The surface that this binder covers on the Clostridium UPF0122 protein HMPREF1092_00999 is made of several helices and a short loop. Aspartates and glutamates are scattered across it, with valine, leucine and isoleucine side chains between them.

Target sequence: MEDRVEVSLLMDCYSPLLTEKQRNIMEMYYNEDLSLAEIAEINKTSRQAIHDVIKRCSKQLLAYENKLNLLQKSLNREEKIISILDDLKKKYSINTEEYDMLKEELEDL

Starting minibinder, 83 residues: MLTKIQLAKLFRKLRRFERFFRRHGKDSKEVRPAIEPLVDYIEDVLDDMKKYIPDHGRGYTRYYIYFYRRNKRLKRLLKELEA

Here is the predicted structure of the unmutated complex.
Amino acid sequence: MEDRVEVSLLMDCYSPLLTEKQRNIMEMYYNEDLSLAEIAEINKTSRQAIHDVIKRCSKQLLAYENKLNLLQKSLNREEKIISILDDLKKKYSINTEEYDMLKEELEDL
Amino acid sequence: MLTKIQLAKLFRKLRRFERFFRRHGKDSKEVRPAIEPLVDYIEDVLDDMKKYIPDHGRGYTRYYIYFYRRNKRLKRLLKELEA
């Protein structure tokens, strides 16, 4: 379960560096919980070929993170955003709607 | 604080919806009614989770970001379907 969350988060960061076919296979496996057999049937290939693609893409995502740290940086940023907004809520009594609007704007940076 | 049971339930709800959405597509009239209660449920969970960040470690922050991003996608989809 934790491994699947990790890979899903890595895909959020690095999926533009994967081909469209690689992205679709990885999404089916990690986010949609399709089996290797189901993915193989959809792609008209063998279970082993799908497994090899998933394994190679997972290693590639980890290599990108080792070099670029985009996931780790986004975790740091999220924790900082929440901390800052909590402080503002306490000091200036901003309501839930204002909090959510500010958070979404900060996430888009 | 989110329990292991609540977390497992939320993962099951998301994965079930993702499989459902793949099967039916965004143009299905069954998709919109499925999205709205899921968005509401995740929103409640996220509001509770953020109270404990960062005090509960990086694993907790990972779950928060994961659900936050998935819920943002669902909210966008809901807006598109309400047009």

The binder's first helix lies against the target loop from Glu32 to Leu34, and its second reaches target Tyr99 and Asp100. Its third meets the target from Val5 to Asp12, from Leu75 to Ile82, and near the C terminus. All structures here are predicted, and every change in binding is a computer model's judgment of those structures, with nothing measured. Each design is made from, and compared with, the best one so far, called the template.

The first design puts phenylalanine in place of Tyr64, a third-helix residue that rests against target Glu78, Ile82 and Lys103 and hydrogen bonds to that lysine. The substitution is predicted to weaken binding. Phenylalanine keeps only the Ile82 contact, which suggests that the hydroxyl holds the ring against the charged residues beside it. The starting design remains the template.

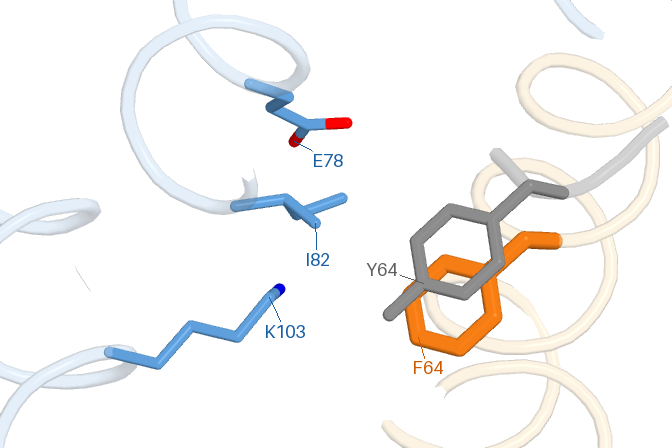
Binder Tyr64 (old side chain, gray) and phenylalanine (new, orange), with target Glu78, Ile82 and Lys103 in blue. These views use one predicted model apiece and draw its polar contacts as dashes; the text follows the consensus of the predictions, so the two can differ.

Next comes glutamate in place of Ala8, on the first helix, where the alanine has no steady contact with the target. This design comes out ahead in the prediction and becomes the template. Glu8 finds no lasting partner either, although binder Phe11, Arg15 and Arg58 now lean on target Arg4, Asn31 and Asn76, respectively. The benefit may be indirect, through a small adjustment in how the binder sits.

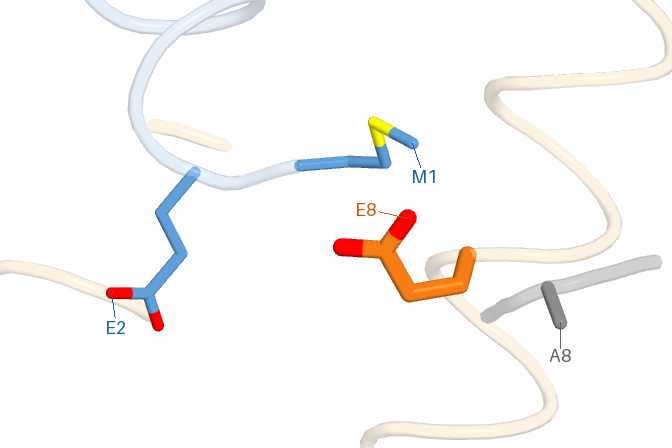
Glutamate in place of binder Ala8, shown with target Met1 and Glu2.

Valine in place of Arg73 alters a third-helix position that also lacks a regular partner on the target. The result is expected to be a far weaker binder. Valine makes no steady contact, and a new one between binder Tyr66 and target Val5 does not explain the drop. Possibly the branched side chain suits the helix poorly, or arginine's charge attracts the acidic target from a distance.

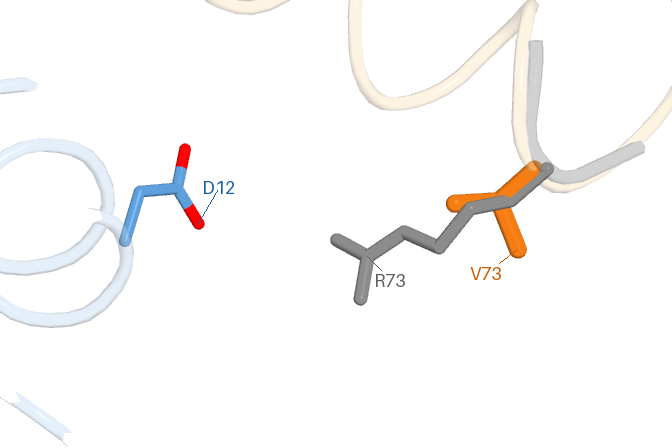
Valine in place of binder Arg73, with target Asp12.

Another third-helix design has leucine in place of Tyr68, whose ring lies against target Glu107. It outperforms the template in silico, so Leu68 is carried forward with Glu8. Leucine only brushes target Glu78, Lys103 and Glu107. A smaller side chain that favors helices may fit among these charged residues more easily than an aromatic ring.

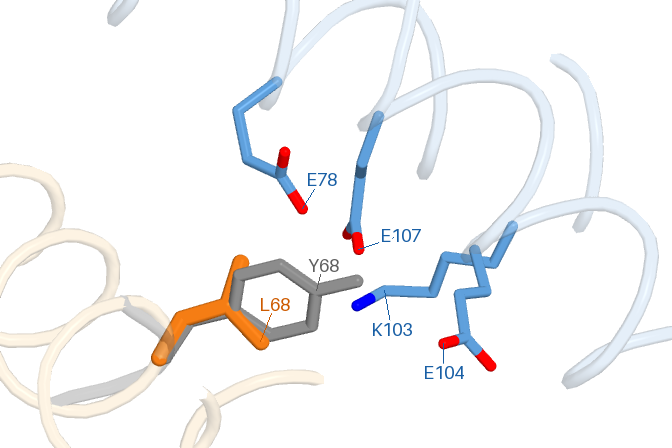
Leucine in place of binder Tyr68, among target Glu78, Lys103, Glu104 and Glu107.

On the first helix, glutamate goes in place of Arg19, which forms a salt bridge with target Glu38 and a hydrogen bond to the backbone of target Asp33. This is expected to reduce affinity, and the arginine stays. Glutamate has no stable hold on the target, and binder Arg15 loses its hydrogen bonds to the backbone of target Tyr29 and Tyr30. The likely problem is a negative charge facing an already acidic patch.

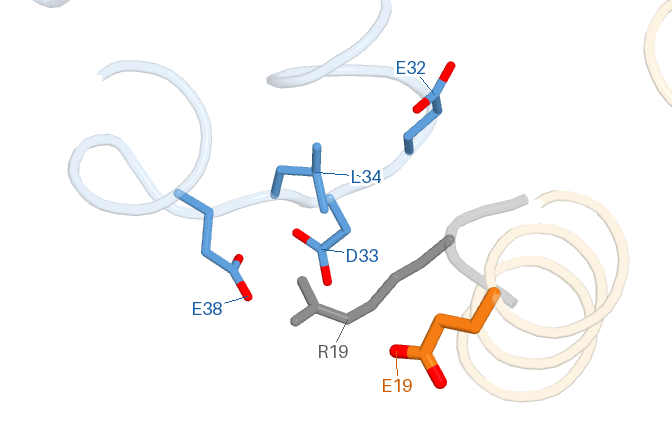
Glutamate in place of binder Arg19, with target Glu32, Asp33, Leu34 and Glu38.

The next design carries asparagine in place of Thr61, a third-helix residue that nestles against target Leu75 and Glu79 and hydrogen bonds to the glutamate. It comes out far behind in the prediction. Asparagine keeps none of these contacts, and binder Ile53 also parts from Glu79. Threonine offers a methyl group and a hydroxyl close to the backbone, a combination that probably matches this half greasy, half polar spot.

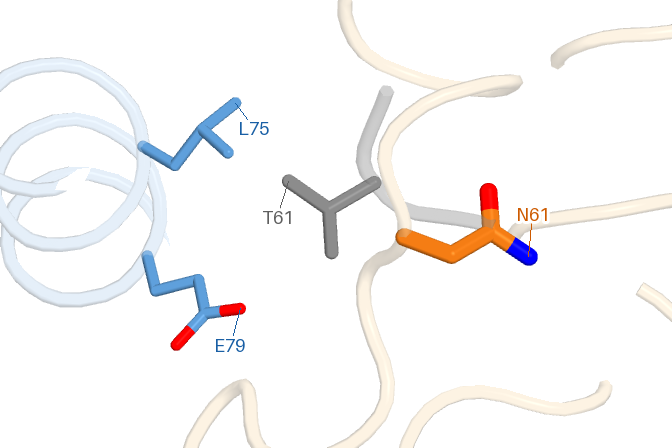
Asparagine in place of binder Thr61, with target Leu75 and Glu79.

One position along, alanine stands in place of Arg62, which stretches across target Glu6, Leu9 and Leu75 and forms a salt bridge with Glu6. Predicted binding is about the same, and the template is retained. Alanine merely grazes target Val5, Leu9 and Leu75. The arginine's contacts seem to bring little net benefit, as often happens when a salt bridge must compete with water.

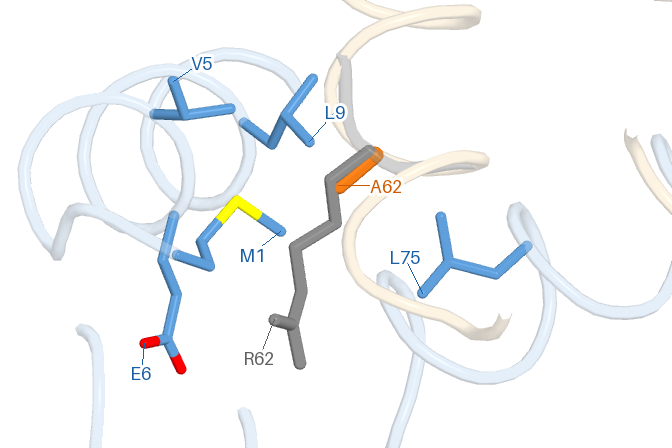
Alanine in place of binder Arg62, with target Met1, Val5, Glu6, Leu9 and Leu75.

Further down the third helix is aspartate in place of Lys72, the salt-bridge partner of target Glu107 and Asp108. This substitution is predicted to weaken binding greatly. Aspartate makes no lasting contact, and distant contacts slip too, including that of binder Pro54 with target Glu79. Reversing the charge probably turns attraction to the target's acidic C-terminal end into repulsion.

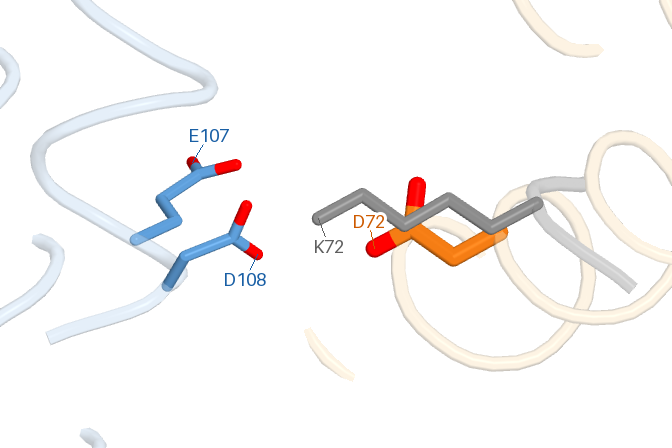
Aspartate in place of binder Lys72, with target Glu107 and Asp108.

Phenylalanine in place of Tyr66 changes a third-helix ring that touches target Ser8. The design underperforms in silico and is set aside. The new ring actually reaches more of the target, covering Val5, Ser8 and Leu9, while some first-helix contacts are gained and others lost. The local contacts do not account for the result.

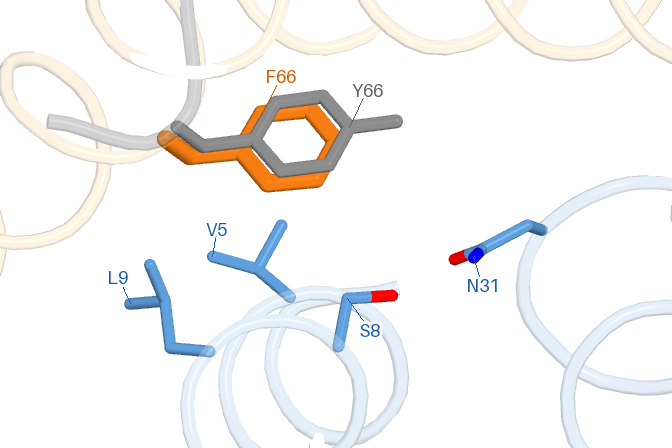
Phenylalanine in place of binder Tyr66, with target Val5, Ser8, Leu9 and Asn31.

Near the start of the first helix, histidine goes in place of Lys4, which has no consistent contact with the target. Expected affinity is essentially unchanged, so the template stands. Histidine is just as unengaged, as would fit a position outside the interface.

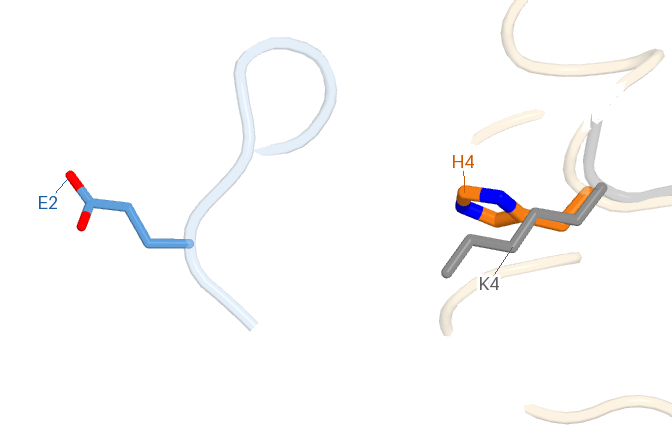
Histidine in place of binder Lys4, with target Glu2.

Back on the third helix comes phenylalanine in place of Leu68, which lightly touches target Glu78, Lys103 and Glu107. This design is expected to be a much weaker binder. The ring presses against target Glu104 and Glu107, while binder Asp47 ends up near the like charge of target Asp100 and binder Ile53 leaves target Glu79. Leucine has now fared better than both tyrosine and phenylalanine, suggesting that a bulky ring here disturbs the wider fit.

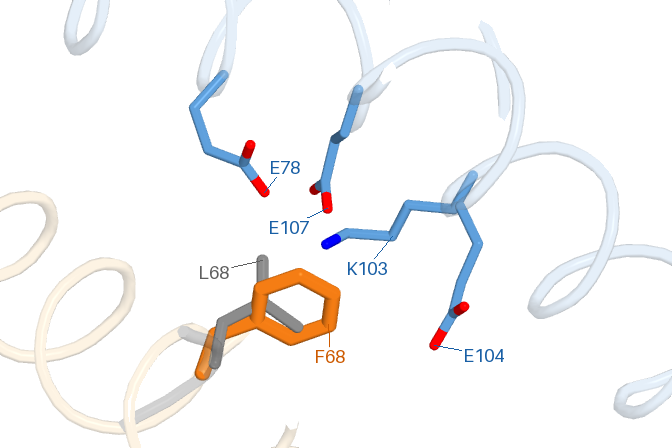
Phenylalanine in place of binder Leu68, with target Glu78, Lys103, Glu104 and Glu107.

The following design has lysine in place of Arg15, on the first helix. The arginine touches target Arg4, Asn31 and Asp33, forms a salt bridge with Asp33, and hydrogen bonds to the backbone of target Tyr29 and Tyr30. The prediction puts the design level with the template, which is kept. Lysine bonds to the backbone of Tyr30 and Asn31 and still touches Asp33, so it appears to be an adequate stand-in.

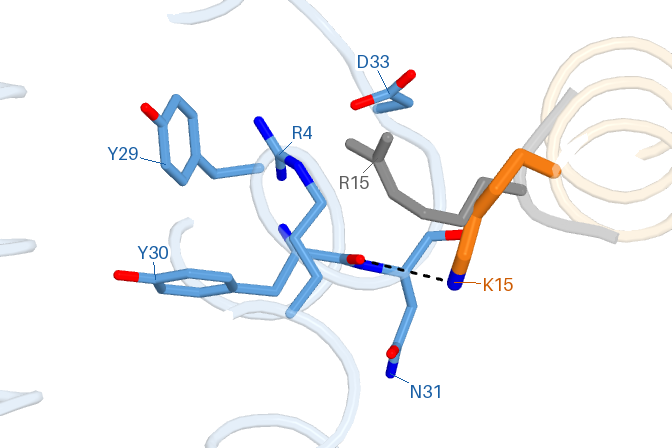
Lysine in place of binder Arg15, with target Arg4, Tyr29, Tyr30, Asn31 and Asp33.

A helical turn away, valine goes in place of Phe11, whose ring sits on target Arg4 and Val5. The substitution is expected to enhance affinity, and Val11 joins Glu8 and Leu68 in the template. Valine touches only Val5; elsewhere, binder Tyr66 gains target Leu9 and binder Arg62 no longer lies against target Glu6. A compact hydrophobic group may be enough to cover Val5 while leaving its neighbors room to settle.

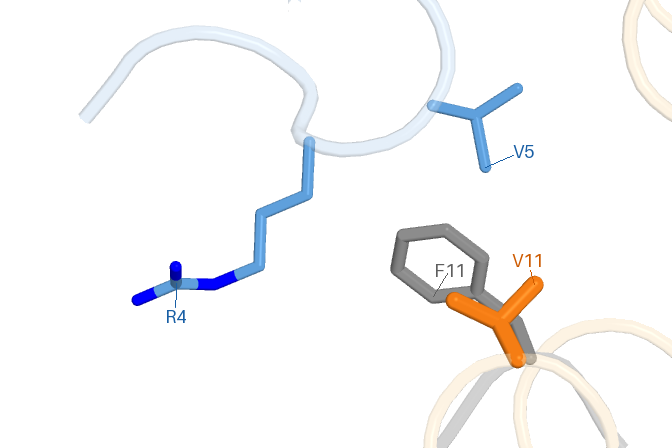
Valine in place of binder Phe11, with target Arg4 and Val5.

Phenylalanine in place of Tyr66 is then tried on this template, where the tyrosine already spans target Val5, Ser8 and Leu9. Predicted binding hardly moves, and tyrosine is retained. Phenylalanine covers the same residues, so the hydroxyl seems to add little in this setting. Since the same substitution fell behind earlier, its effect apparently depends on the rest of the binder.

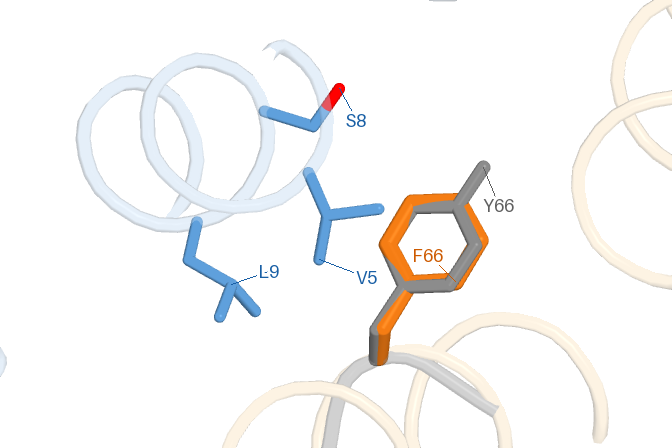
Phenylalanine in place of binder Tyr66, with target Val5, Ser8 and Leu9.

Lysine in place of Arg15 also returns, with the arginine still close to target Arg4 and Asn31 and bonded to target Asp33 and the backbone of Tyr29 and Tyr30. The design ties with the template in silico and is not adopted. Lysine keeps the Tyr30 hydrogen bond and rests on Asn31 and Asp33 without a salt bridge, which suggests that arginine's fuller network is dispensable.

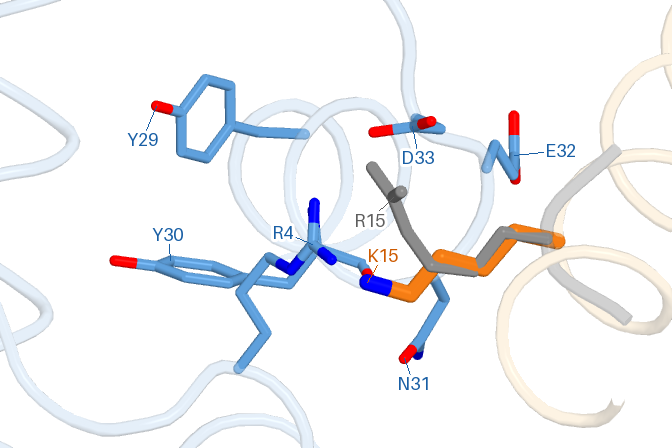
Lysine in place of binder Arg15, with target Arg4, Tyr29, Tyr30, Asn31, Glu32 and Asp33.

On the third helix, proline goes in place of Arg69, which lies against target Asp12 and forms a salt bridge with it. This is expected to reduce affinity sharply. Proline has no steady target contact, and the whole binder shifts position. Lacking a backbone amide hydrogen, proline tends to break helices, so distortion and the lost salt bridge may both contribute; this design cannot separate them.

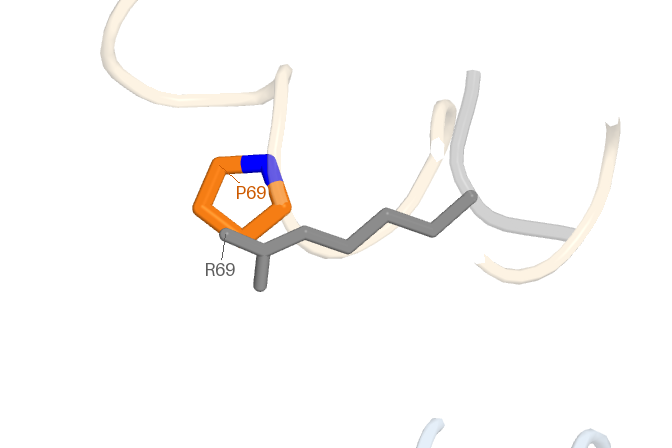
Proline in place of binder Arg69, with the old binder laid onto the new pose and no target residue near enough to draw.

Serine in place of Arg58 changes the start of the third helix, where arginine touches target Leu75, hydrogen bonds to target Asn76 and pairs with the charge of target Glu79. The design comes out about even in the prediction, leaving the template as it is. Serine only skims Leu75, while binder Arg62 regains its salt bridge with target Glu6. That gain may offset the loss, or Arg58 may contribute less than its contacts suggest.

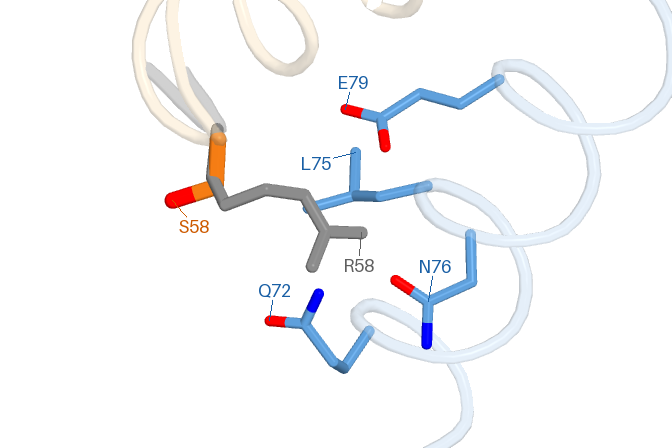
Serine in place of binder Arg58, with target Gln72, Leu75, Asn76 and Glu79.

Glutamate in place of Arg15 reverses the charge of a side chain that pairs with target Asp33, sits near target Arg4 and bonds to the backbone of target Tyr29 and Tyr30. No clear change in affinity is predicted, and arginine stays. Glutamate forms a salt bridge with Arg4, touches target Asn31 and lies near Asp33. Between opposite charges, either side chain probably meets both attraction and repulsion. The backbone hydrogen bonds vanish at no evident cost, so their loss is a doubtful explanation for any earlier setback.

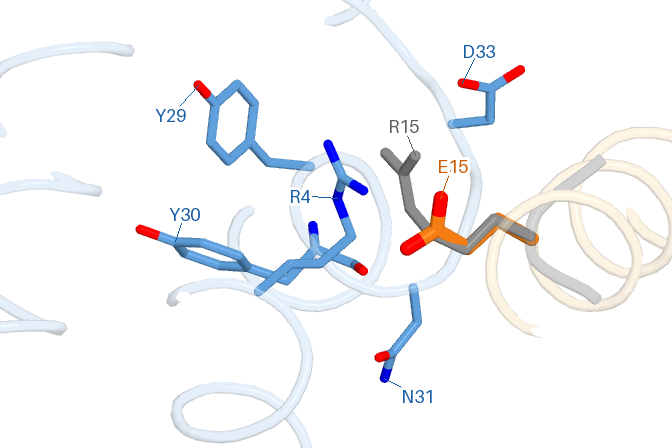
Glutamate in place of binder Arg15, with target Arg4, Tyr29, Tyr30, Asn31 and Asp33.

The best design overall has glutamate in place of Ala8, valine in place of Phe11 and leucine in place of Tyr68. It is expected to be a far stronger binder than the starting design, and its interface is predicted with confidence.

Final sequence: MLTKIQLEKLVRKLRRFERFFRRHGKDSKEVRPAIEPLVDYIEDVLDDMKKYIPDHGRGYTRYYIYFLRRNKRLKRLLKELEA

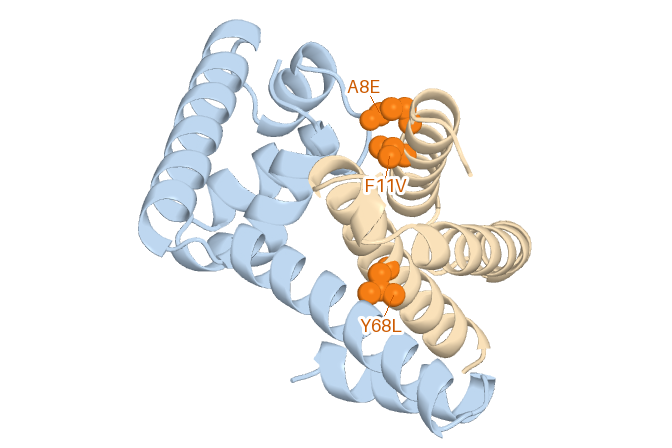
The whole final complex, with the target pale blue, the binder pale orange, and binder Glu8, Val11 and Leu68 as orange spheres.

Against this target, the predictions favor a binder that meets acidic patches with positive side chains: Arg19 for target Glu38, Lys72 for the end bearing target Asp108, and probably Arg69 for target Asp12. The third helix carries much of the interface. There they favor a compact threonine at position 61 against target Leu75 and Glu79, and a tyrosine at 64 that covers target Ile82 while hydrogen bonding to target Lys103. Modest aliphatic side chains are preferred to rings at binder positions 11 and 68, glutamate is preferred to alanine at 8, and tyrosine is the safer choice at 66.

Binder positions 4, 15, 58 and 62 tolerate the substitutions tried, even where the original residue looks well connected. The predictions argue against acidic residues at binder positions 19 and 72, asparagine at 61, phenylalanine at 64 or 68, proline at 69, and valine at 73, even though that position has no steady contact with the target.